# Side-chain replacements in a nanobody against a putative gamma-glutamylcyclotransferase

The target, a putative gamma-glutamylcyclotransferase from Methylohalomonas lacus: MSRYGVFVYGTLLDADLRCEVCGRSVPAAPARLPDYRRYRLRNLPYPGIVAEPGAEVVGQLLDVDARTLAALDRYEDSCYERRLLEVDSEAGRQRAYVYVIPQARRHLIDPRDWDLDRWRRWARRRG

The starting nanobody, numbered sequentially along its chain: QVQLQESGGGLVQPGGSLRLSCAASGTIFRISPMGWYRQAPGKERELVASILPLDITYYAESVEGRFTISRDNVKNTLYLQMNSLKPEDTAMYYCRDGKSDSWGQGTQVTVSS

Computed backbone of the complex, before any changes:
């Protein structure tokens, strides 16, 4: 049975939303992605990351099966491209899937930082 | 193929209300991040409101407290309830499905001063 790492850095840091999207609870651990930076996106409420040497994105590494990876793909906006990148965690360096803003879509970047706590305060409820 | 069709636009006096609908087909509607956008003449298209799973919603500052986004997962329909309408809300309103990057044809909202 195949297991995959997925690095998340935006709305899926919220455990309740992640569980709803995945259809199940998934193991998660703190992780960092080197040489990328997180920004807000123009006209979208969720962030994106782009390559930026010397920068770093703090997030979480998920451990998922193929069914869960497919569920994540169904959730993620078409503006992202899924890539296999190296991330650092307490367990060491490993490869993980990451949803990034590709070079061709860098015009979507709003150069302001995106913040989960601000998002949670601003986001309106669960119904 | 995802198909989106907006309806419910029209002419209304300032302070009035309208409810926009967006009928969707061909999408996994419950999971897909969706939104309403608007474009006034000579301006860029802008986000008005978004909805994520668990009915987590976001609103542009200019419409906060006046507009409400919602969806009916049985009917696969996205709604925008617009209250306390102002002339600056005049625009073509579009529905978007974020997963497919699909857009409807739009519905015109005109708020006459």
């Amino acid at each position: 049975m195949s297991r995959y790492g997925v690095f998340v850095y935006g709305t899926l840091l919220d455990a309740d939303l992640r569980c709803e999207v995945c259809g199940r609870s998934v193991p998660a651990a703190p992780a960092r992605l080197p040489d990328y930076r997180r920004y807000r996106l123009r006209n979208l409420p969720y962030p994106g990351i782009v390559a930026e040497p010397g920068a770093e994105v703090v997030g979480q590494l998920l451990d998922v099966d193929a069914r869960t990876l497919a569920a994540l793909d169904r959730y993620e906006d078409s503006c992202y491209e899924r890539r296999l990148l190296e991330v650092d965690s307490e367990a060491g360096r490993q490869r993980a899937y990451v949803y990034v803003i590709p070079q061709a879509r860098r015009h979507l970047i709003d150069p302001r930082d995106w913040d989960l706590d601000r998002w949670r305060r601003w986001a309106r409820r669960r119904g | 193929q995802v198909q989106l069709q907006e309806s419910g636009g029209g002419l209304v006096q300032p302070g009035g209300s309208l409810r926009l609908s967006c009928a969707a087909s061909g999408t996994i509607f419950r999971i897909s991040p969706m939104g309403w956008y608007r474009q006034a003449p000579g301006k860029e298209r802008e986000l008005v409101a978004s909805i994520l799973p668990l009915d987590i919603t976001y609103y542009a500052e200019s419409v906060e407290g006046r507009f409400t986004i919602s969806r009916d997962n049985v009917k696969n329909t996205l709604y925008l309830q617009m209250n306390s309408l102002k002339p600056e809300d005049t625009a073509m309103y579009y529905c978007r499905d974020g997963k497919s990057d699909s857009w409807g044809q739009g519905t015109q909202v005109t708020v006459s001063s």

All structures and binding effects were predicted by computation, not measured.

## Trial 1: S50V and L54R

The first parent, or best design so far, was the starting nanobody. In its CDR2, S50 lay against the target's P45, and L54 against the target's helical D16 and E20. The S50V and L54R replacements together seemed to do nothing for predicted binding, and the parent was retained.

Both new residues kept the same partners, while framework L47 lost touch with the target's L44. Although arginine can pair with acidic side chains, R54 formed no salt bridge.

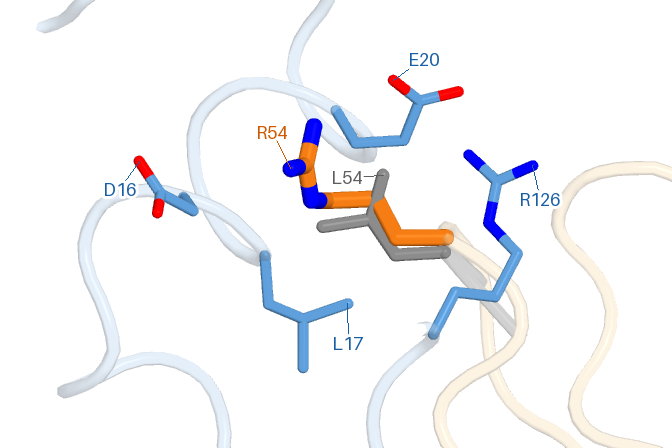
L54R near the target's D16, L17, E20 and R126, with the old side chain gray, the new one orange and target residues blue. Throughout, dashed lines are the polar contacts of just the one model drawn; a bond that most other predictions lack is treated as absent in the text.

## Trial 2: L52W

L52, in CDR2, rested on the target's loop residue Y46. One would expect the L52W variant to bind far more weakly than the parent, and it was dropped.

The tryptophan reached the target's T11, P45, Y46 and Y75, but the binder's I31, P33 and S50 lost their contacts with Y75, Y46 and P45, respectively. The large ring probably took its place at its neighbors' expense.

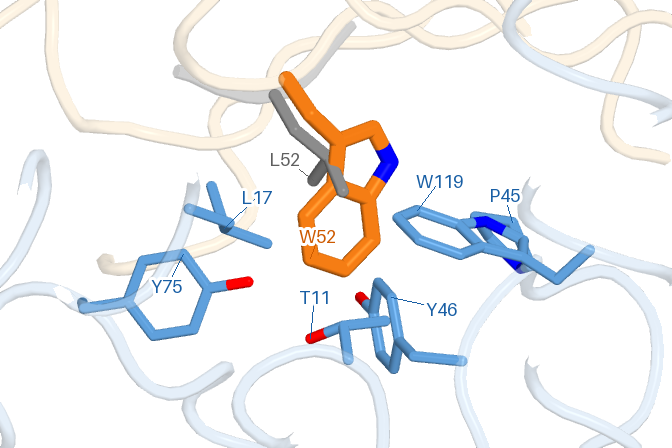
L52W among the target's T11, P45, Y46 and Y75.

## Trial 3: R30T and I56D

R30, in CDR1, formed a salt bridge with the target's E20, while I56, in CDR2, nestled against the target's L17 and W119. Versus the parent, the R30T and I56D variant was predicted to bind far worse, and neither replacement was kept.

The complex could not be modelled reliably, leaving no new contacts to interpret. Placing a charged aspartate against hydrophobic side chains may have been costly, but the two effects could not be separated.

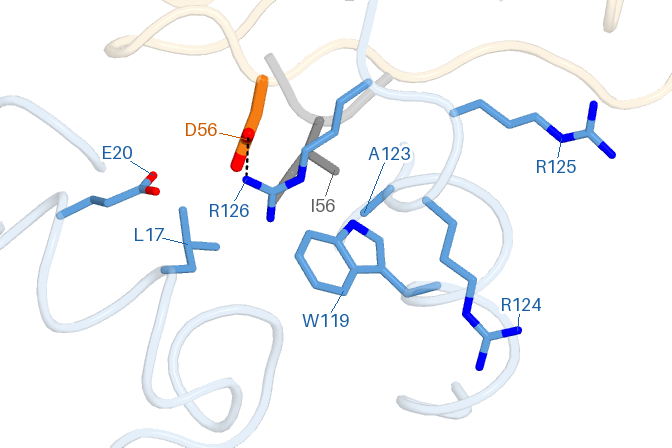
I56D with the target's L17, W119 and nearby residues.

## Trial 4: F29S and I31H

In CDR1, F29 had no consistent contact with the target, and I31 touched the target's Y75. The F29S and I31H changes seemed to help predicted binding, and this variant became the parent.

S29 only grazed the target's R74. H31 lay against the target's E20 and V21 and hydrogen-bonded to both the side chain and backbone of E20. Elsewhere, the binder's I28 left the target's R74, and its Y58 left the target's W119. Histidine's polar ring plausibly suited the acidic helix, although the gain belonged to the pair.

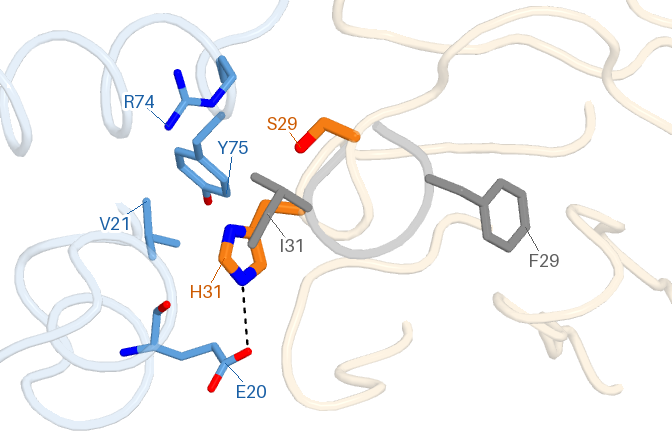
I31H and F29S near the target's E20, V21, R74 and Y75.

## Trial 5: S50I and L52I

The binder's S50 and L52 met the adjacent target residues P45 and Y46. With S50I and L52I, the nanobody would be expected to bind about as tightly as the parent, which stayed in place.

I50 covered both P45 and Y46, while I52 turned to the target's W119. Medium-sized aliphatic side chains apparently could share out this hydrophobic surface differently without a net gain.

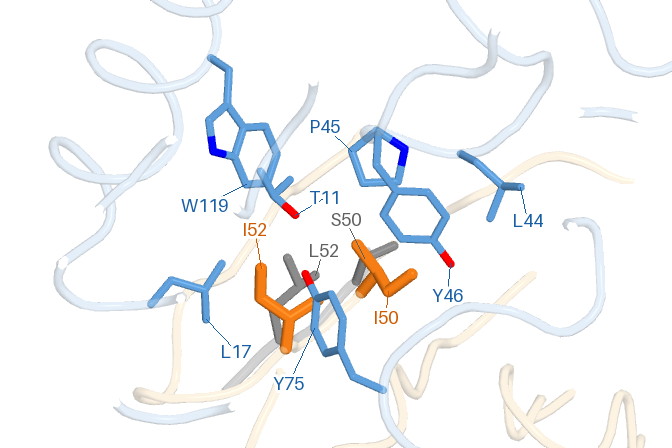
L52I and S50I beside the target's P45, Y46 and W119.

## Trial 6: G98V and K99W

In CDR3, G98 hydrogen-bonded through its backbone to the target's S78. K99 bonded to the backbone of the target's D73 and leaned on its R74. Against the parent, the G98V and K99W pair was predicted to bind far worse and was discarded.

V98 merely brushed the target's Y46 and D77, and W99 lay against its R74 and Y75. The hydrogen bonds at both positions disappeared, and contacts shifted in CDR1 and CDR2. Hydrophobic bulk was probably a poor substitute for the polar attachments.

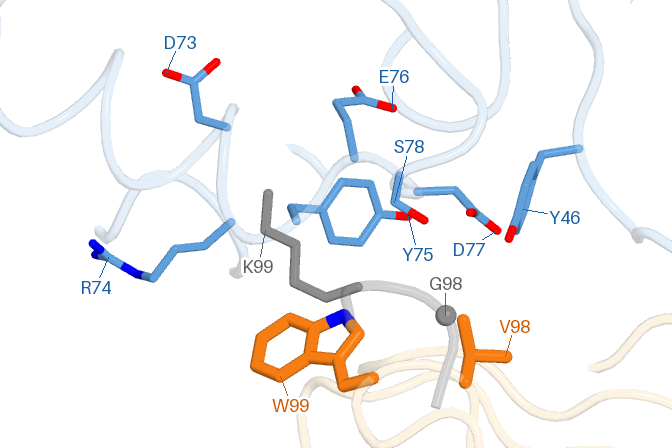
K99W and G98V near the target's Y46, D73, R74, Y75, D77 and S78.

## Trial 7: P53Y

P53, in CDR2, fitted against a hydrophobic patch formed by the target's helical L17, V21 and Y75. The P53Y change appeared to hurt predicted binding severely and was not adopted.

Y53 touched the target's E20, V21 and Y75 and hydrogen-bonded to the E20 backbone, but no longer met L17. The binder's R30 lost its salt bridge to E20, and H31 lost its hold on that side chain. The tyrosine likely crowded CDR1 away from the glutamate.

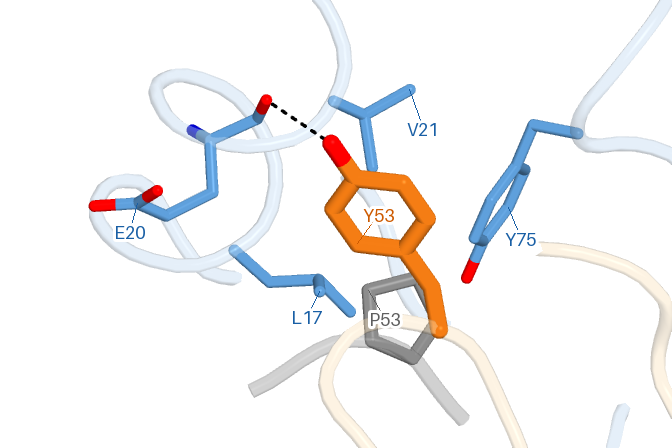
P53Y beside the target's L17, E20, V21 and Y75.

## Trial 8: L54R

The binder's L54, resting on the target's D16 and E20, was now replaced alone. The L54R variant would be expected to bind more weakly than the parent, so leucine stayed.

R54 again met both acidic residues without a salt bridge, and this time it sat near the target's positively charged R125. Repulsion may explain the loss. That close approach was not seen in the neutral trial 1, which had a different parent and included S50V.

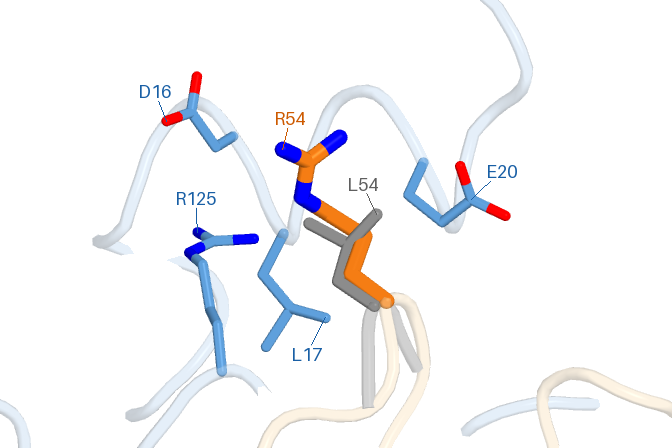
L54R among the target's D16, L17, E20 and R125.

## Trial 9: P53A

Alanine replaced the binder's P53, whose ring touched the target's L17, V21 and Y75. Versus the parent, P53A was predicted to bind worse and was set aside.

A53 reached only Y75, and a new contact between the binder's L54 and the target's L17 did not compensate. Alanine probably underfilled the patch that tyrosine had crowded, and it also lacked proline's restraint on the backbone.

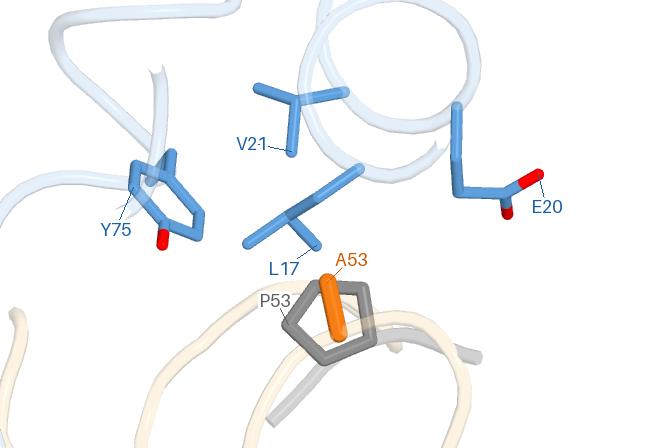
P53A with the target's L17, E20, V21 and Y75.

## Trial 10: R30Y

The binder's R30 was paired with the target's E20 in a salt bridge. The R30Y change seemed to make little difference to predicted binding, and the parent was kept.

Y30 found no lasting partner on the target, so the bridge appeared dispensable, at least with the binder's H31 present. This cast more suspicion on I56D in trial 3, although that trial used threonine at position 30 and an earlier parent.

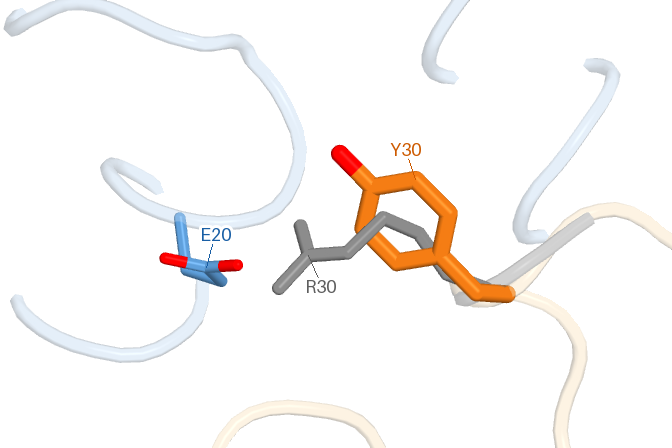
R30Y near the target's E20.

## Trial 11: P53Y and K99Y

Tyrosines replaced the binder's P53, on the target's L17, V21 and Y75, and its K99, beside the target's D73 and R74. One would expect this variant to bind much more weakly than the parent, and it was not pursued.

Y53 behaved as in trial 7, again disturbing the binder's R30 and H31 at the target's E20. Y99 kept the R74 contact but lost the bond to D73. Since P53Y alone had a large predicted cost, little could be concluded about K99Y.

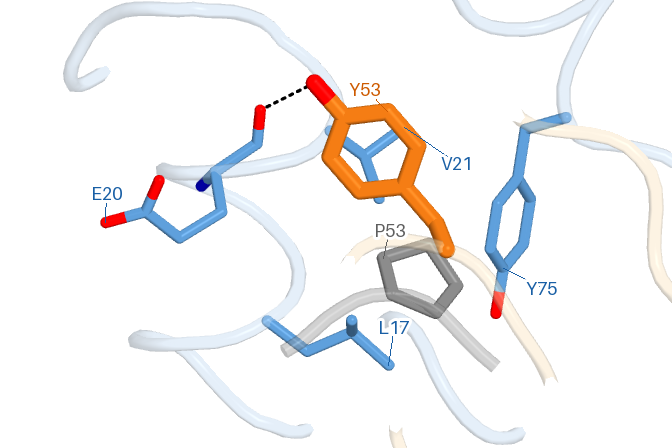
P53Y in the double variant, with the target's L17, E20, V21 and Y75.

## Trial 12: P53R

Arginine took the place of the binder's P53 on the target's L17, V21 and Y75. Compared with the parent, P53R was predicted to bind far worse, and proline remained.

No dependable bound arrangement emerged. A long, charged side chain presumably suited this compact hydrophobic site poorly, even with the target's acidic E20 nearby.

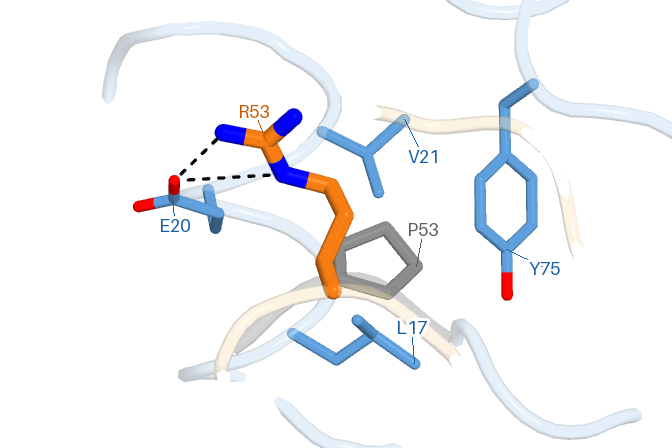
P53R with the target's L17, E20, V21 and Y75.

## Trial 13: L52G and G98P

The binder's L52 touched the target's Y46, and its G98 made backbone hydrogen bonds with the target's S78. The L52G and G98P changes seemed to hurt predicted binding, and both were dropped.

P98 preserved the S78 bonds, whereas G52 made no persistent contact. The binder's S50 and I56 also lost the target's P45 and L17, although its Y58 regained W119. Loss of hydrophobic support in CDR2 was a plausible cause, but a cost from the proline could not be excluded.

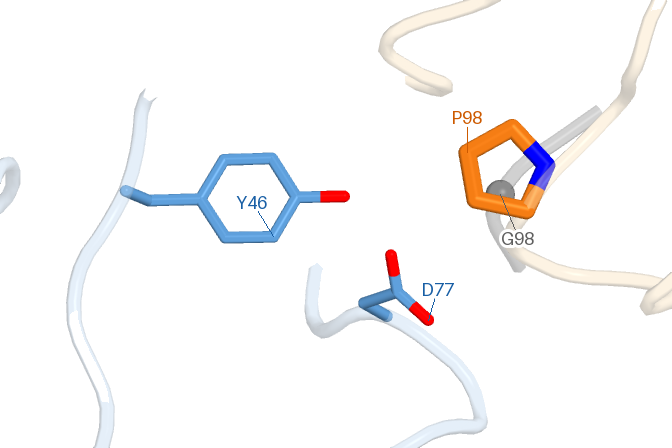
G98P near the target's Y46 and D77.

## Trial 14: P53H

Histidine was placed at the binder's position 53, where proline met the target's L17, V21 and Y75. The P53H variant would be expected to bind far more weakly than the parent and was discarded.

H53 kept V21 and Y75 but lost L17. As with tyrosine, the binder's R30 and H31 lost their bonds to the target's E20 side chain. Because R30Y had been tolerated, disturbing H31 and losing proline's fit were the likelier costs.

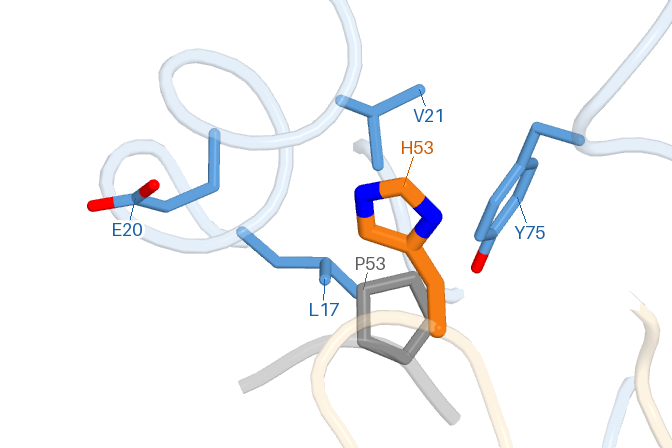
P53H beside the target's L17, E20, V21 and Y75.

## Trial 15: H31Y

The binder's H31 hydrogen-bonded to the target's E20 and lay against E20 and V21. Relative to the parent, H31Y was predicted to bind worse, so histidine was retained.

Y31 still touched E20, but the hydrogen bonds and the V21 contact were gone. An aromatic ring alone seemed insufficient; histidine's smaller size and ring nitrogens probably mattered.

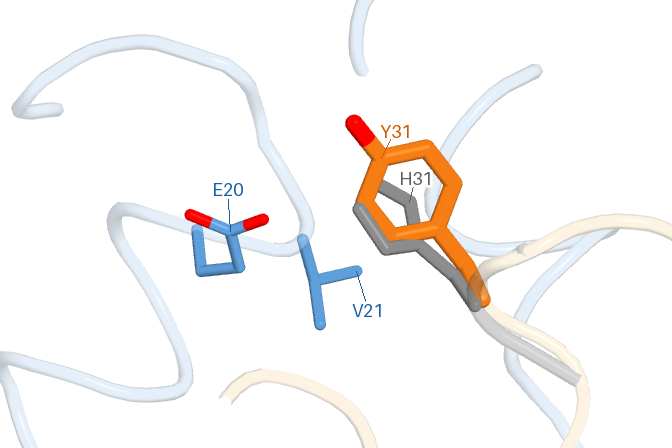
H31Y beside the target's E20 and V21.

## Trial 16: P33K

P33, in CDR1, rested on the target's Y46. The P33K change appeared to help predicted binding, and the variant became the new parent.

K33 kept Y46, added the target's Y75 and formed a salt bridge with its loop residue E76. Framework Y37 also settled against the target's N43, while the binder's D55 left R126. Lysine likely suited both features of the site, laying its hydrocarbon stem along the tyrosines and presenting its charged tip to the glutamate.

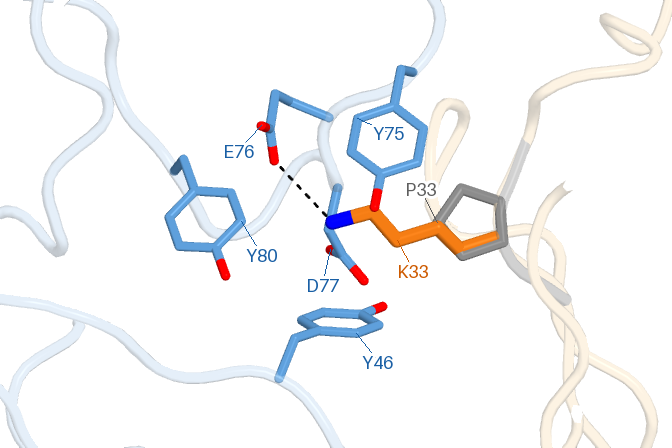
P33K among the target's Y46, Y75, E76, D77 and Y80.

## Trial 17: L54I

The binder's L54, against the target's D16 and E20, was replaced by its isomer. One would expect L54I to bind about as tightly as the parent, and it was not carried forward.

I54 kept both partners and added the target's L17, while the binder's D55 regained the target's R126. A similar uncharged side chain was apparently tolerated, but the extra contacts brought no evident benefit.

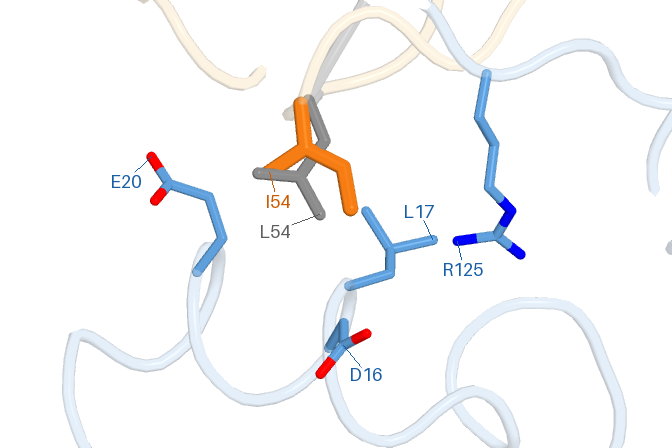
L54I near the target's D16, L17, E20 and R125.

## Trial 18: Y58A

In the current parent, Y58 of CDR2 lay against the target's P45, W119, W122 and A123 and hydrogen-bonded to W119. Versus that parent, Y58A was predicted to bind about equally well, and the parent stood.

A58 touched only W122, and the binder's Y59 lost contact with the target's R124. The contacts did not explain why so much could be removed at so little cost.

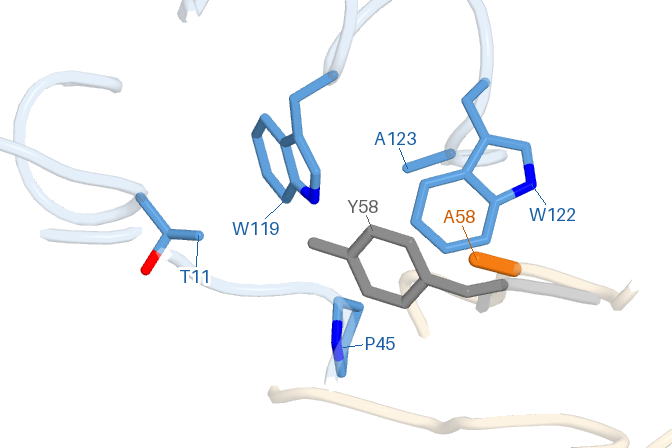
Y58A with the target's P45, W119, W122 and A123.

## Trial 19: Y58F

Phenylalanine replaced the binder's Y58, which touched the target's P45, W119, W122 and A123 and hydrogen-bonded to W119. The Y58F change seemed to help predicted binding and was kept.

F58 retained all these neighbors without the hydrogen bond, while the binder's L47 and I56 lost the target's L44 and W119. Perhaps tyrosine's hydroxyl had cost enough in this hydrophobic setting to cancel the ring's benefit. That would explain why removing both was neutral, whereas removing only the hydroxyl was favorable.

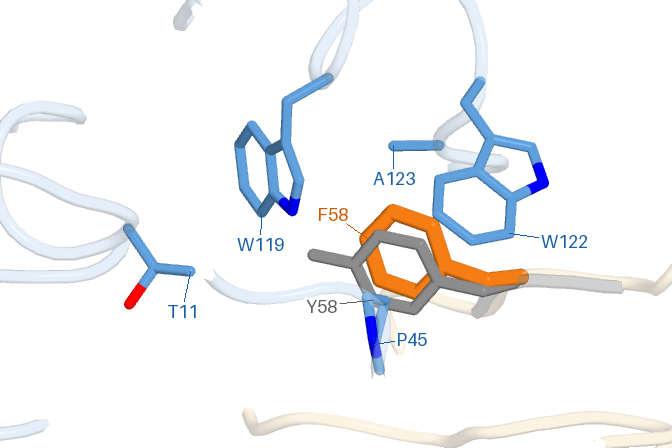
Y58F beside the target's P45, W119, W122 and A123.

## What the target wants from a binder

The best design carried F29S, I31H, P33K and Y58F. It was predicted to bind far better than the starting nanobody, with a confidently modelled interface.

Its sequence: QVQLQESGGGLVQPGGSLRLSCAASGTISRHSKMGWYRQAPGKERELVASILPLDITFYAESVEGRFTISRDNVKNTLYLQMNSLKPEDTAMYYCRDGKSDSWGQGTQVTVSS

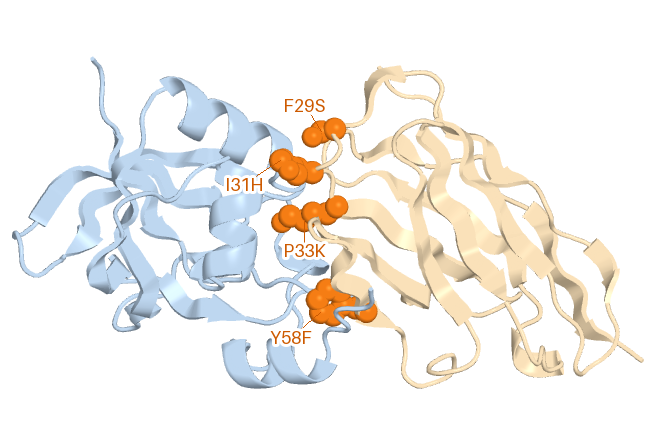
The whole final complex, with the target pale blue, the binder pale orange and the side chains that differ from the start as orange spheres.

In CDR1, the predictions favor histidine at position 31 to hydrogen-bond with the target's E20, and lysine at 33 to lie along its Y46 and Y75 and pair with E76. The salt bridge from the binder's R30 appears optional, and S29 was never assessed alone.

In CDR2, they favor hydrophobic side chains of the proper size: proline at 53 against the target's L17, V21 and Y75, a medium aliphatic residue at 52, leucine or isoleucine at 54, and phenylalanine at 58 against the target's P45, W119, W122 and A123. Less certainly, they favor keeping the binder's I56 and the hydrogen bonds from positions 98 and 99 to the target's S78 and D73. The framework bonds to the target's N43, and the salt bridges from the binder's E64 and R96 to the target's R124 and D77, were present in the final model but never tested.

The predictions argue against tryptophan at binder position 52, arginine at 54, tyrosine at 31, bulky hydrophobic residues at 98 and 99 together, and every replacement tried at 53. Overall, they favor side chains that match the local chemistry without displacing their neighbors.